# Substitutions in an antibody Fv modelled against a bacterial thioesterase

Target, a bacterial thioesterase: MLAKLPMAYLAGLRIATLTSELASVTIPYKYINKNPFNSIYFACLSMAAELSTGALCMMYVYRAHPAISMLVVHMEADFTKKAVGTITFTCQDGQLIQQAVETTKAAGQGVTVTATSIGTDERGEQVAIFRYTWSLKAKTGS

Starting Fv, numbered sequentially along each chain: VH: QVQLQESGPGLVKPSQTLSLTCSFSGFSLTDSNYAVGWIRQPSGKGLEWLAHIFSSDAKLYNPSLKSRLTISKDTSKNQVSLKITSVTAADTAVYFCARRNSKRRALDSWGQGTLVTVSS VL: DIQMTQSTSSLSASVGDRVTITCRASQSVDNYLNWYQQKPGKAVKLLIYWASSLQSGVPSRFSGSGSGTDYTLTISSLQQEDFATYFCQQNFALHWTFGQGTKLEIK

Modelled complex:
């Protein structure tokens, strides 16, 4: 999966957990990821958070019949603490995403789902909160 | 008719490992809509979430207790277990297991609770 | 950790009263907020999930409202069986936390 996401690969993102319920993505502090203030650049945090939600979406749409498109249509973020060290972004919305996938398959129309990803530092303290709204649409002509 | 029942030792000595079992019926952890969690309540005090285990075996722990907690499941027996290592008097509480509805992010069915006392 | 504060620890009311219990989060929880009822000798019951959605089998006299950091549970006409302790709980963060509870007592 990350081999097809070259920016994520270069930034050192790793998918630490991917199950039907939960995904987590780690992003390390690296020169390529830093901001001028010796913490992780917020766009790199956003990329890790997006992957934690997008990995769940990709898992549920993988080889679906009919095929299902997925696209980010909205995102929000709150940054609550300086991001130093390795940050873990965890999304626990797998079942909410699964429900959205089943809905677009049944209705044949696009649906949206908003998934929340919480970034925590190595001490478990929250550093950022992201909400990603995904548009999912089954590709049927029926 | 969802039912959950906790069982535990009643009394545990300090520094030992507390082991709890939740037996449940009316649902299964083969259904990914559900998880089972543990919550505790010291006498006259509030509720403290400890852990959840999902049907996939994914786990979430209270980060202040994570180093001492182990949650596990036996899906074929409809059982979930919790271990707490190195207990102290602060671990004296009523321990509840509860079913998590993952789509609602809510504990929609609870056991009656079992008292565990840590006493030297 | 997101701290949940129920500013009133105990509340006295009479049968038939409209009762409001408040809950404040230390940061926005974006309606990821549940309400539970606890009575001595009985299992804890879920009343409200997602701030305002009524759990199956819960009487319609219970309702939830609020947003951001401020949430309320309302009982429109208090019944004898409603005397209990009520807890709010956030499920926005990975570490779920509860308010300390509001005990509702007969006046």
């Amino acid at each position: 999966m990350l081999a097809k996401l070259p920016m994520a690969y270069l930034a050192g993102l790793r998918i630490a957990t991917l199950t039907s319920e939960l995904a987590s993505v780690t992003i390390p502090y690296k020169y390529i990821n830093k901001n001028p203030f010796n913490s992780i650049y917020f766009a790199c945090l956003s990329m890790a958070a997006e992957l934690s939600t997008g990995a769940l979406c990709m898992m549920y749409v993988y080889r679906a019949h009919p095929a299902i498109s997925m696209l980010v249509v909205h995102m929000e973020a709150d940054f609550t603490k300086k991001a130093v060290g390795t940050i873990t972004f965890t999304c626990q919305d797998g079942q909410l995403i699964q429900q959205a996938v089943e809905t677009t398959k049944a209705a044949g129309q696009g649906v949206t789902v908003t998934a929340t990803s919480i970034g925590t530092d190595e001490r478990g303290e929250q550093v950022a909160i992201f909400r990603y709204t995904w548009s999912l649409k089954a590709k049927t002509g029926s | 008719q969802v039912q959950l029942q906790e069982s535990g030792p009643g009394l545990v000595k300090p520094s030992q490992t507390l082991s709890l079992t939740c037996s449940f019926s009316g649902f299964s952890l083969t259904d990914s809509n559900y998880a089972v969690g543990w919550i505790r309540q010291p006498s006259g005090k509030g509720l403290e979430w400890l852990a959840h285990i999902f049907s996939s075996d994914a786990k979430l722990y209270n980060p202040s207790l994570k180093s001492r907690l182990t949650i596990s499941k036996d899906t074929s027996k409809n059982q979930v277990s919790l271990k707490i290592t190195s207990v102290t008097a602060a671990d004296t509480a009523v321990y509840f297991c509860a079913r998590r509805n993952s789509k609602r992010r809510a504990l929609d069915s609870w056991g009656q609770g079992t008292l565990v006392t840590v006493s030297s | 950790d997101i701290q949940m504060t129920q500013s009133t620890s105990s509340l006295s009311a009479s049968v038939g009263d409209r009762v409001t219990i408040t809950c404040r989060a230390s940061q926005s929880v974006d309606n990821y907020l549940n309400w539970y009822q606890q009575k001595p000798g009985k299992a804890v019951k879920l009343l409200i999930y997602w701030a305002s959605s009524l759990q199956s089998g819960v009487p319609s006299r219970f309702s939830g409202s609020g947003s951001g950091t401020d949430y309320t549970l309302t009982i429109s006409s208090l019944q004898q069986e409603d005397f209990a302790t009520y807890f709010c709980q956030q499920n926005f963060a990975l570490h779920w936390t509860f308010g300390q509870g509001t005990k509702l007592e007969i006046k």

Nothing here was measured; every structure and outcome is a computed prediction.

Mutant 1. Heavy-chain S32→Y + heavy-chain F54→I + light-chain W50→I altered CDR-H1, CDR-H2 and CDR-L2 of the starting Fv, the first parent. The serine had hydrogen-bonded to target Q95, while the phenylalanine lay against target E21 and the tryptophan against target L96. The mutant came out far behind in the prediction and was discarded. It could not be placed reliably on the target. Crowding by the tyrosine or loss of aromatic surface may have been responsible, but the effects could not be separated.

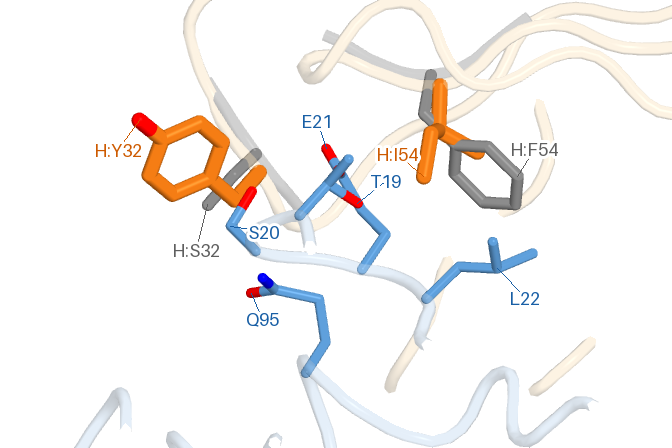
Heavy-chain S32→Y + F54→I laid onto the parent's pose near target T19, S20, E21, L22 and Q95, with old side chains gray, new ones orange and target residues blue. In every panel, a dashed line is a polar contact in that particular model; the text follows the consensus of the predictions, so the two can differ.

Mutant 2. Heavy-chain S56→M replaced a CDR-H2 serine that rested on target T19, hydrogen-bonded to target T19 and E21, and also made a backbone hydrogen bond with E21. By the score it was greatly inferior, and the parent stayed. No dependable pose emerged. Methionine is longer and lacks a hydroxyl, so it probably could neither fit this close polar site nor replace the side-chain bonds.

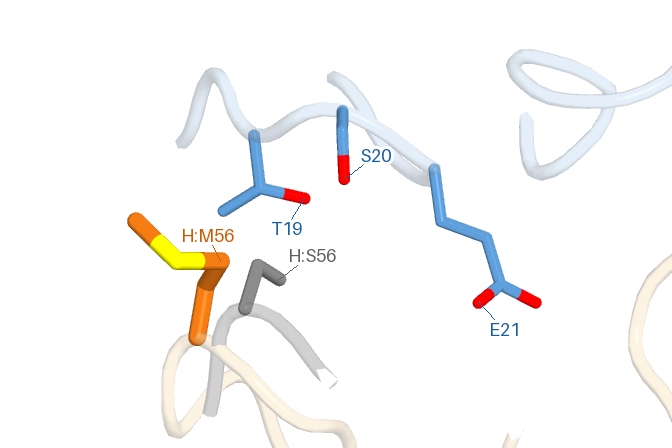
Heavy-chain S56→M beside target T19, S20 and E21.

Mutant 3. Heavy-chain R100→L removed a CDR-H3 arginine that hydrogen-bonded to target Q92. The mutant underperformed in silico and was dropped. Its position on the target was uncertain, but a purely hydrocarbon side chain is plausibly a poor neighbour for a glutamine amide.

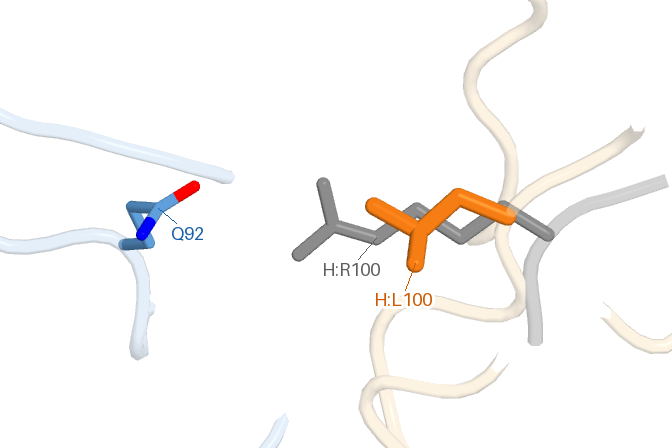
Heavy-chain R100→L beside target Q92.

Mutant 4. Light-chain L94→F changed a CDR-L3 leucine seated against target T90 and I118. It came out behind the parent, which was retained. The model gave no trustworthy arrangement of the complex. The larger, rigid ring may not have fitted the space that leucine occupied over these strand residues.

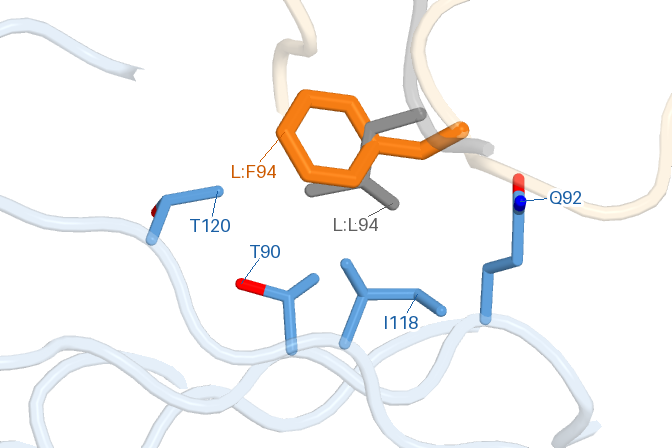
Light-chain L94→F with target T90, Q92, I118 and T120.

Mutant 5. Heavy-chain K103→Y exchanged a CDR-H3 lysine that leaned on target Q95. This mutant outperformed the parent in silico and took its place. The tyrosine kept the Q95 contact and also reached target L96 and Q99. Its broad ring probably covered this partly polar, partly hydrophobic helix surface better than a slender, flexible lysine.

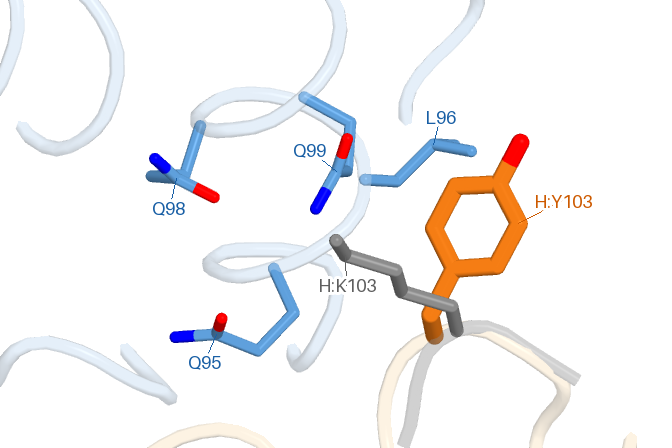
Heavy-chain K103→Y with target Q95, L96, Q98 and Q99.

Mutant 6. Heavy-chain R100→N again replaced the arginine bonded to target Q92. The prediction put it level with the parent, and arginine was kept. Asparagine made no persistent contact with the target, so the hydrogen bond appeared dispensable here. Set beside mutant 3, this suggested that polarity mattered more than the bond itself, although the two mutants had different parents.

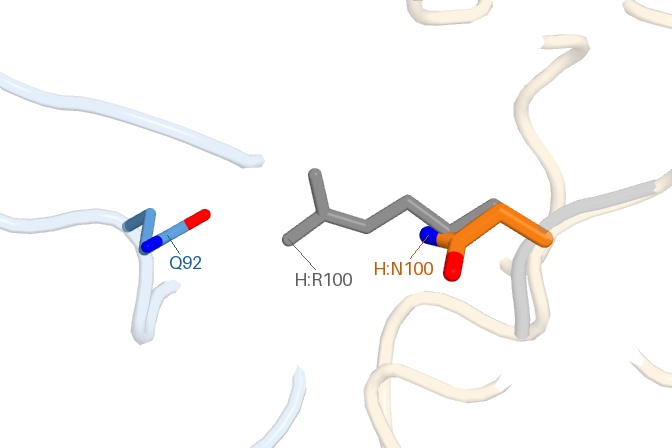
Heavy-chain R100→N beside target Q92.

Mutant 7. Heavy-chain S55→P altered a CDR-H2 serine that held target E21 through backbone and side-chain hydrogen bonds. It was about equal by the score and was not adopted. Proline only grazed E21. Elsewhere, heavy-chain S32 settled against that glutamate, and light-chain Q27 lost a hydrogen bond to target Q126. The serine's bonds may have contributed little, or the new packing may have offset their loss.

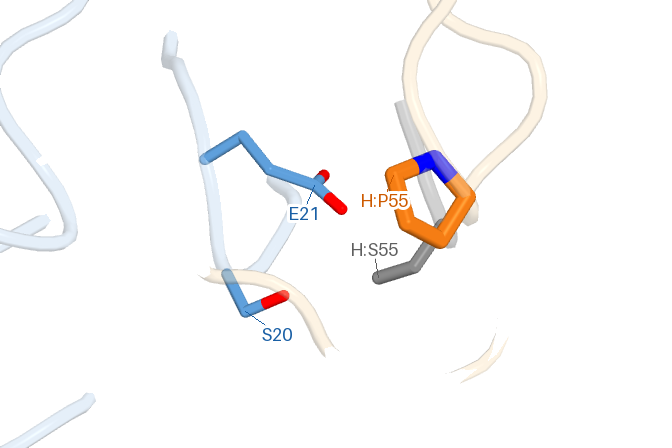
Heavy-chain S55→P beside target S20 and E21.

Mutant 8. Heavy-chain F54→R put a positive charge in place of the CDR-H2 ring lying against target E21. The mutant underperformed by a wide margin in silico, leaving the parent unchanged. No reliable complex was obtained. Although arginine could in principle pair with glutamate, the position seemed to call for flat, nonpolar packing, a reading also compatible with mutant 1.

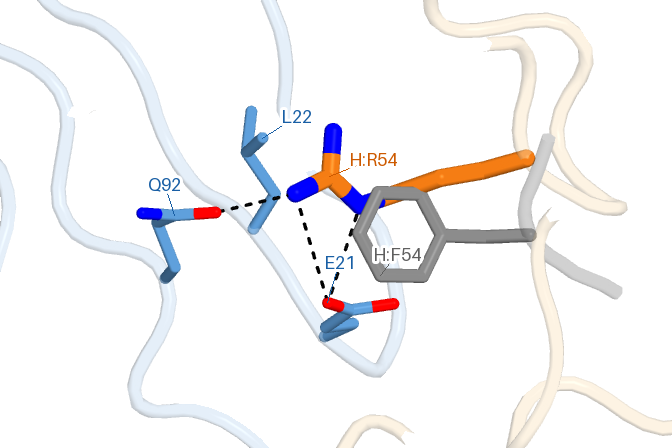
Heavy-chain F54→R with target E21, L22 and Q92.

Mutant 9. Light-chain F92→L replaced a CDR-L3 ring that, in this parent, covered target T116, I118 and I129. It came out ahead in the prediction and became the parent. Of those contacts, leucine retained only I129. Light-chain Y32 gained a hydrogen bond to target T116, while light-chain Q27 lost its bond to target Q126. The smaller hydrophobic residue may have let neighbouring loops sit more favorably on the target's strands.

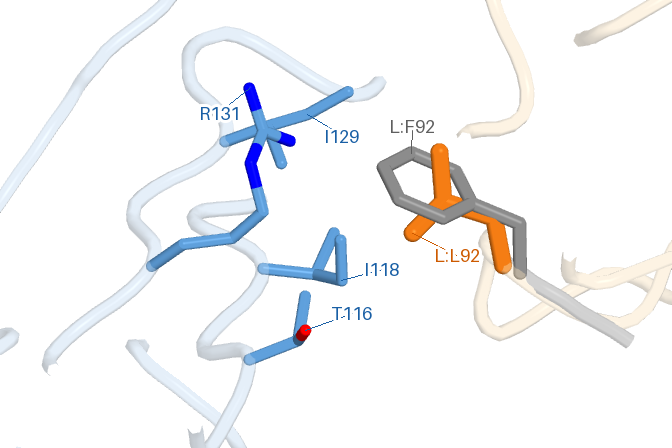
Light-chain F92→L with target T116, I118, I129 and R131.

Mutant 10. Heavy-chain N33→S + S55→G + R105→N changed each heavy-chain CDR. The asparagine had brushed target Q95, the serine had bonded to target E21, and the arginine had lain along target Q92 while forming a salt bridge with target D93. The combination was far inferior by the score and was set aside. Its binding mode was unresolved. Loss of the salt bridge was a plausible cause, as was added loop flexibility from glycine, but neither was tested alone.

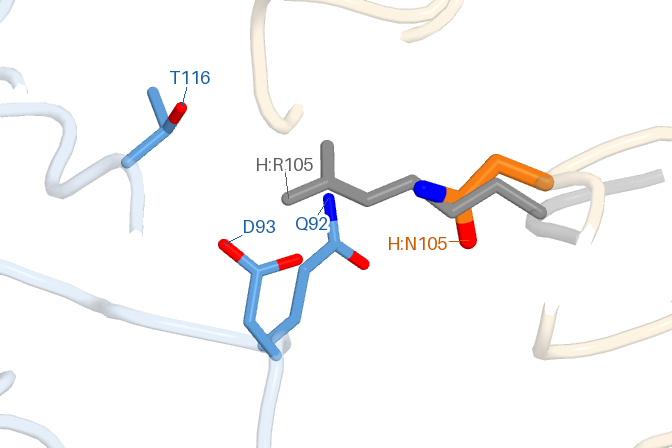
Heavy-chain R105→N with target Q92, D93 and T116.

Mutant 11. Light-chain L92→I swapped the leucine resting on target I129 for its isomer. The two performed comparably in silico, and leucine remained. Isoleucine made only glancing contact with target T116, I118 and R131. Since phenylalanine had packed more widely than either, moderate size seemed more important here than extensive contact.

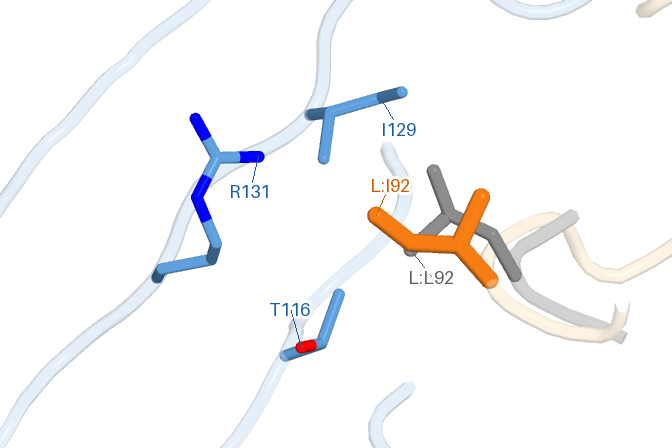
Light-chain L92→I with target T116, I129 and R131.

Mutant 12. Heavy-chain S102→L enlarged a CDR-H3 residue that sat against target Q95. The prediction hardly moved, so the parent stood. Leucine contacted target E21 as well as Q95, and heavy-chain S32 gained a backbone hydrogen bond with Q95, but heavy-chain S56 lost its bond to target T19. These gains and losses may have cancelled.

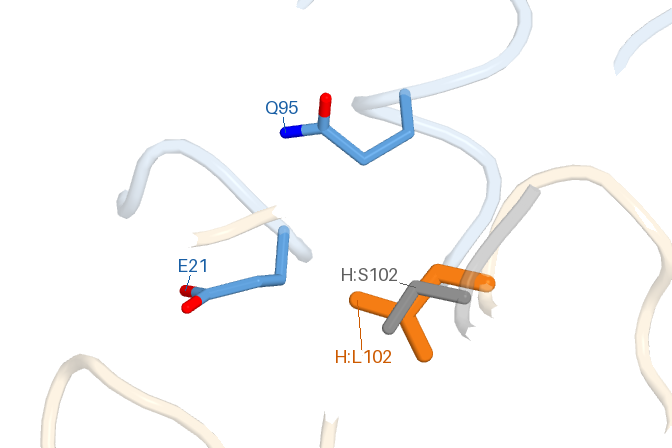
Heavy-chain S102→L with target E21 and Q95.

Mutant 13. Heavy-chain N33→S, now made alone, shortened the CDR-H1 residue that skimmed target Q95. It roughly tied with the parent by the score and was not carried forward. Serine touched Q95 just as lightly, and light-chain D30 came near the like-charged target E76 without evident net cost. This tolerance pointed toward the other substitutions, or their combination, as the trouble in mutant 10.

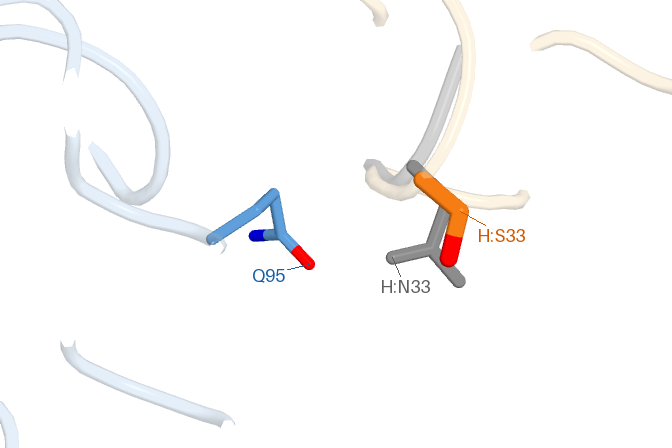
Heavy-chain N33→S beside target Q95.

Mutant 14. Heavy-chain S56→T + heavy-chain A58→G + light-chain L94→I modified CDR-H2 and CDR-L3. The serine had bonded to target T19 and E21, the alanine had just reached T19, and the leucine had rested on target T90 and I118. The mutant fell far behind in the prediction and was rejected. No convincing pose was found. Threonine and isoleucine branch next to the backbone and may have disturbed sites that had looked sensitive in mutants 2 and 4, though the glycine could also have contributed.

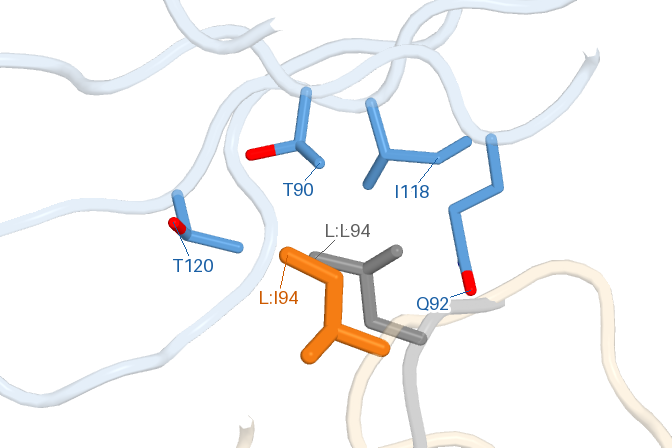
Light-chain L94→I with target T90, Q92, I118 and T120.

Mutant 15. Light-chain Q27→R added a charge to CDR-L1, where glutamine had made faint contact with target T80, Q126 and I129. In silico it was on a par with the parent, which was kept. Arginine formed a salt bridge with target D78. At the edge of an interface, such a pair probably yields little because water competes for both charges.

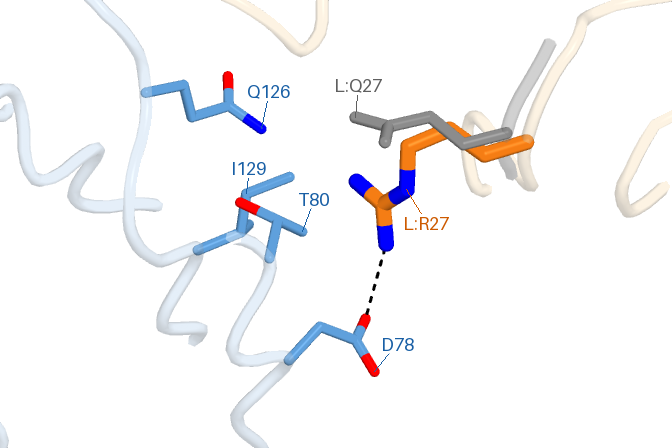
Light-chain Q27→R with target D78, T80, Q126 and I129.

Mutant 16. Heavy-chain S55→K replaced the serine bonded to target E21 with a long, positive side chain. The score was essentially unchanged, and the substitution was not retained. Lysine preserved the backbone hydrogen bond but formed no salt bridge with the glutamate. As with proline, the serine hydroxyl appeared unnecessary.

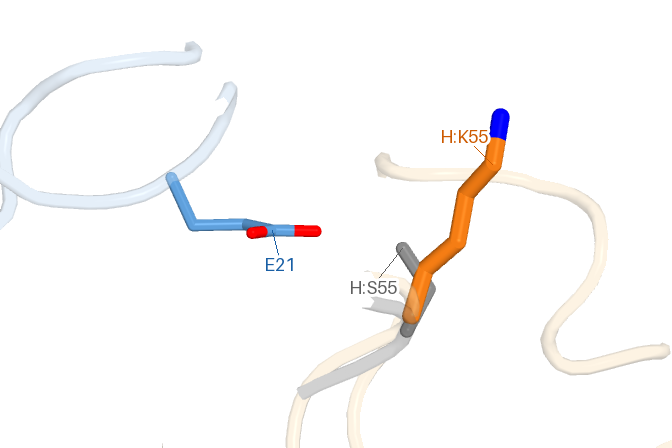
Heavy-chain S55→K beside target E21.

Mutant 17. Heavy-chain S55→A + heavy-chain A106→V + light-chain N91→S changed the same serine at target E21, together with CDR-H3 and CDR-L3 residues that had no lasting target contact. The mutant was superior by the score and replaced the parent. Alanine kept the backbone bond to E21, valine still made no stable contact, and light-chain S91 lightly met target Q92. Heavy-chain S32 moved its hydrogen bond from target Q95 to target S20, heavy-chain framework residue P63 came to rest on target G124, and light-chain L92 reached target T116. Heavy-chain S56 lost its bond to target T19, and heavy-chain S102 its packing against target Q95. These scattered changes suggested a reseating of the Fv, for which no single substitution could be credited.

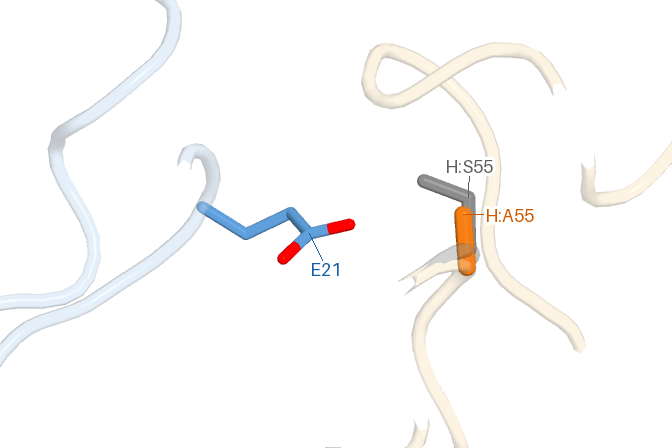
Heavy-chain S55→A beside target E21.

Mutant 17 was the best design overall and came out far ahead of the starting Fv in the prediction, with a confidently modelled interface. It carried heavy-chain S55→A + K103→Y + A106→V and light-chain N91→S + F92→L.

Final Fv: VH: QVQLQESGPGLVKPSQTLSLTCSFSGFSLTDSNYAVGWIRQPSGKGLEWLAHIFASDAKLYNPSLKSRLTISKDTSKNQVSLKITSVTAADTAVYFCARRNSYRRVLDSWGQGTLVTVSS VL: DIQMTQSTSSLSASVGDRVTITCRASQSVDNYLNWYQQKPGKAVKLLIYWASSLQSGVPSRFSGSGSGTDYTLTISSLQQEDFATYFCQQSLALHWTFGQGTKLEIK

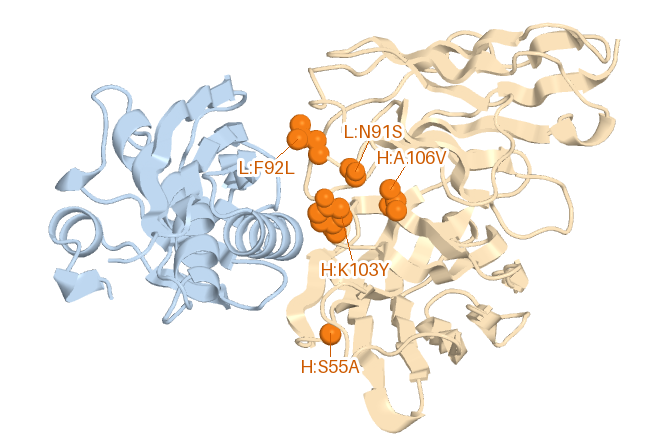
The final complex, with the target pale blue, the binder pale orange and side chains that differ from the start shown as orange spheres.

The predictions favored a binder that engaged three neighbouring surfaces. At the target's T19 to L22 loop, they preferred an aromatic ring at heavy-chain 54 and a small, hydrogen-bonding serine at heavy-chain 56, whereas heavy-chain 55 accepted varied side chains. Along target Q92 to Q99, they favored tyrosine at heavy-chain 103 and a polar residue at heavy-chain 100; the salt bridge from heavy-chain R105 to target D93 also appeared worth keeping. On the target's strands, they favored a medium-sized aliphatic residue at light-chain 92 and leucine at light-chain 94. Light-chain D30 paired with target R131 in both the starting and final designs but was never varied.

The single substitutions to avoid were arginine at heavy-chain 54, methionine at heavy-chain 56, leucine at heavy-chain 100 and phenylalanine at light-chain 92 or 94. Placing new positive charges near the target's acidic residues brought no predicted advantage.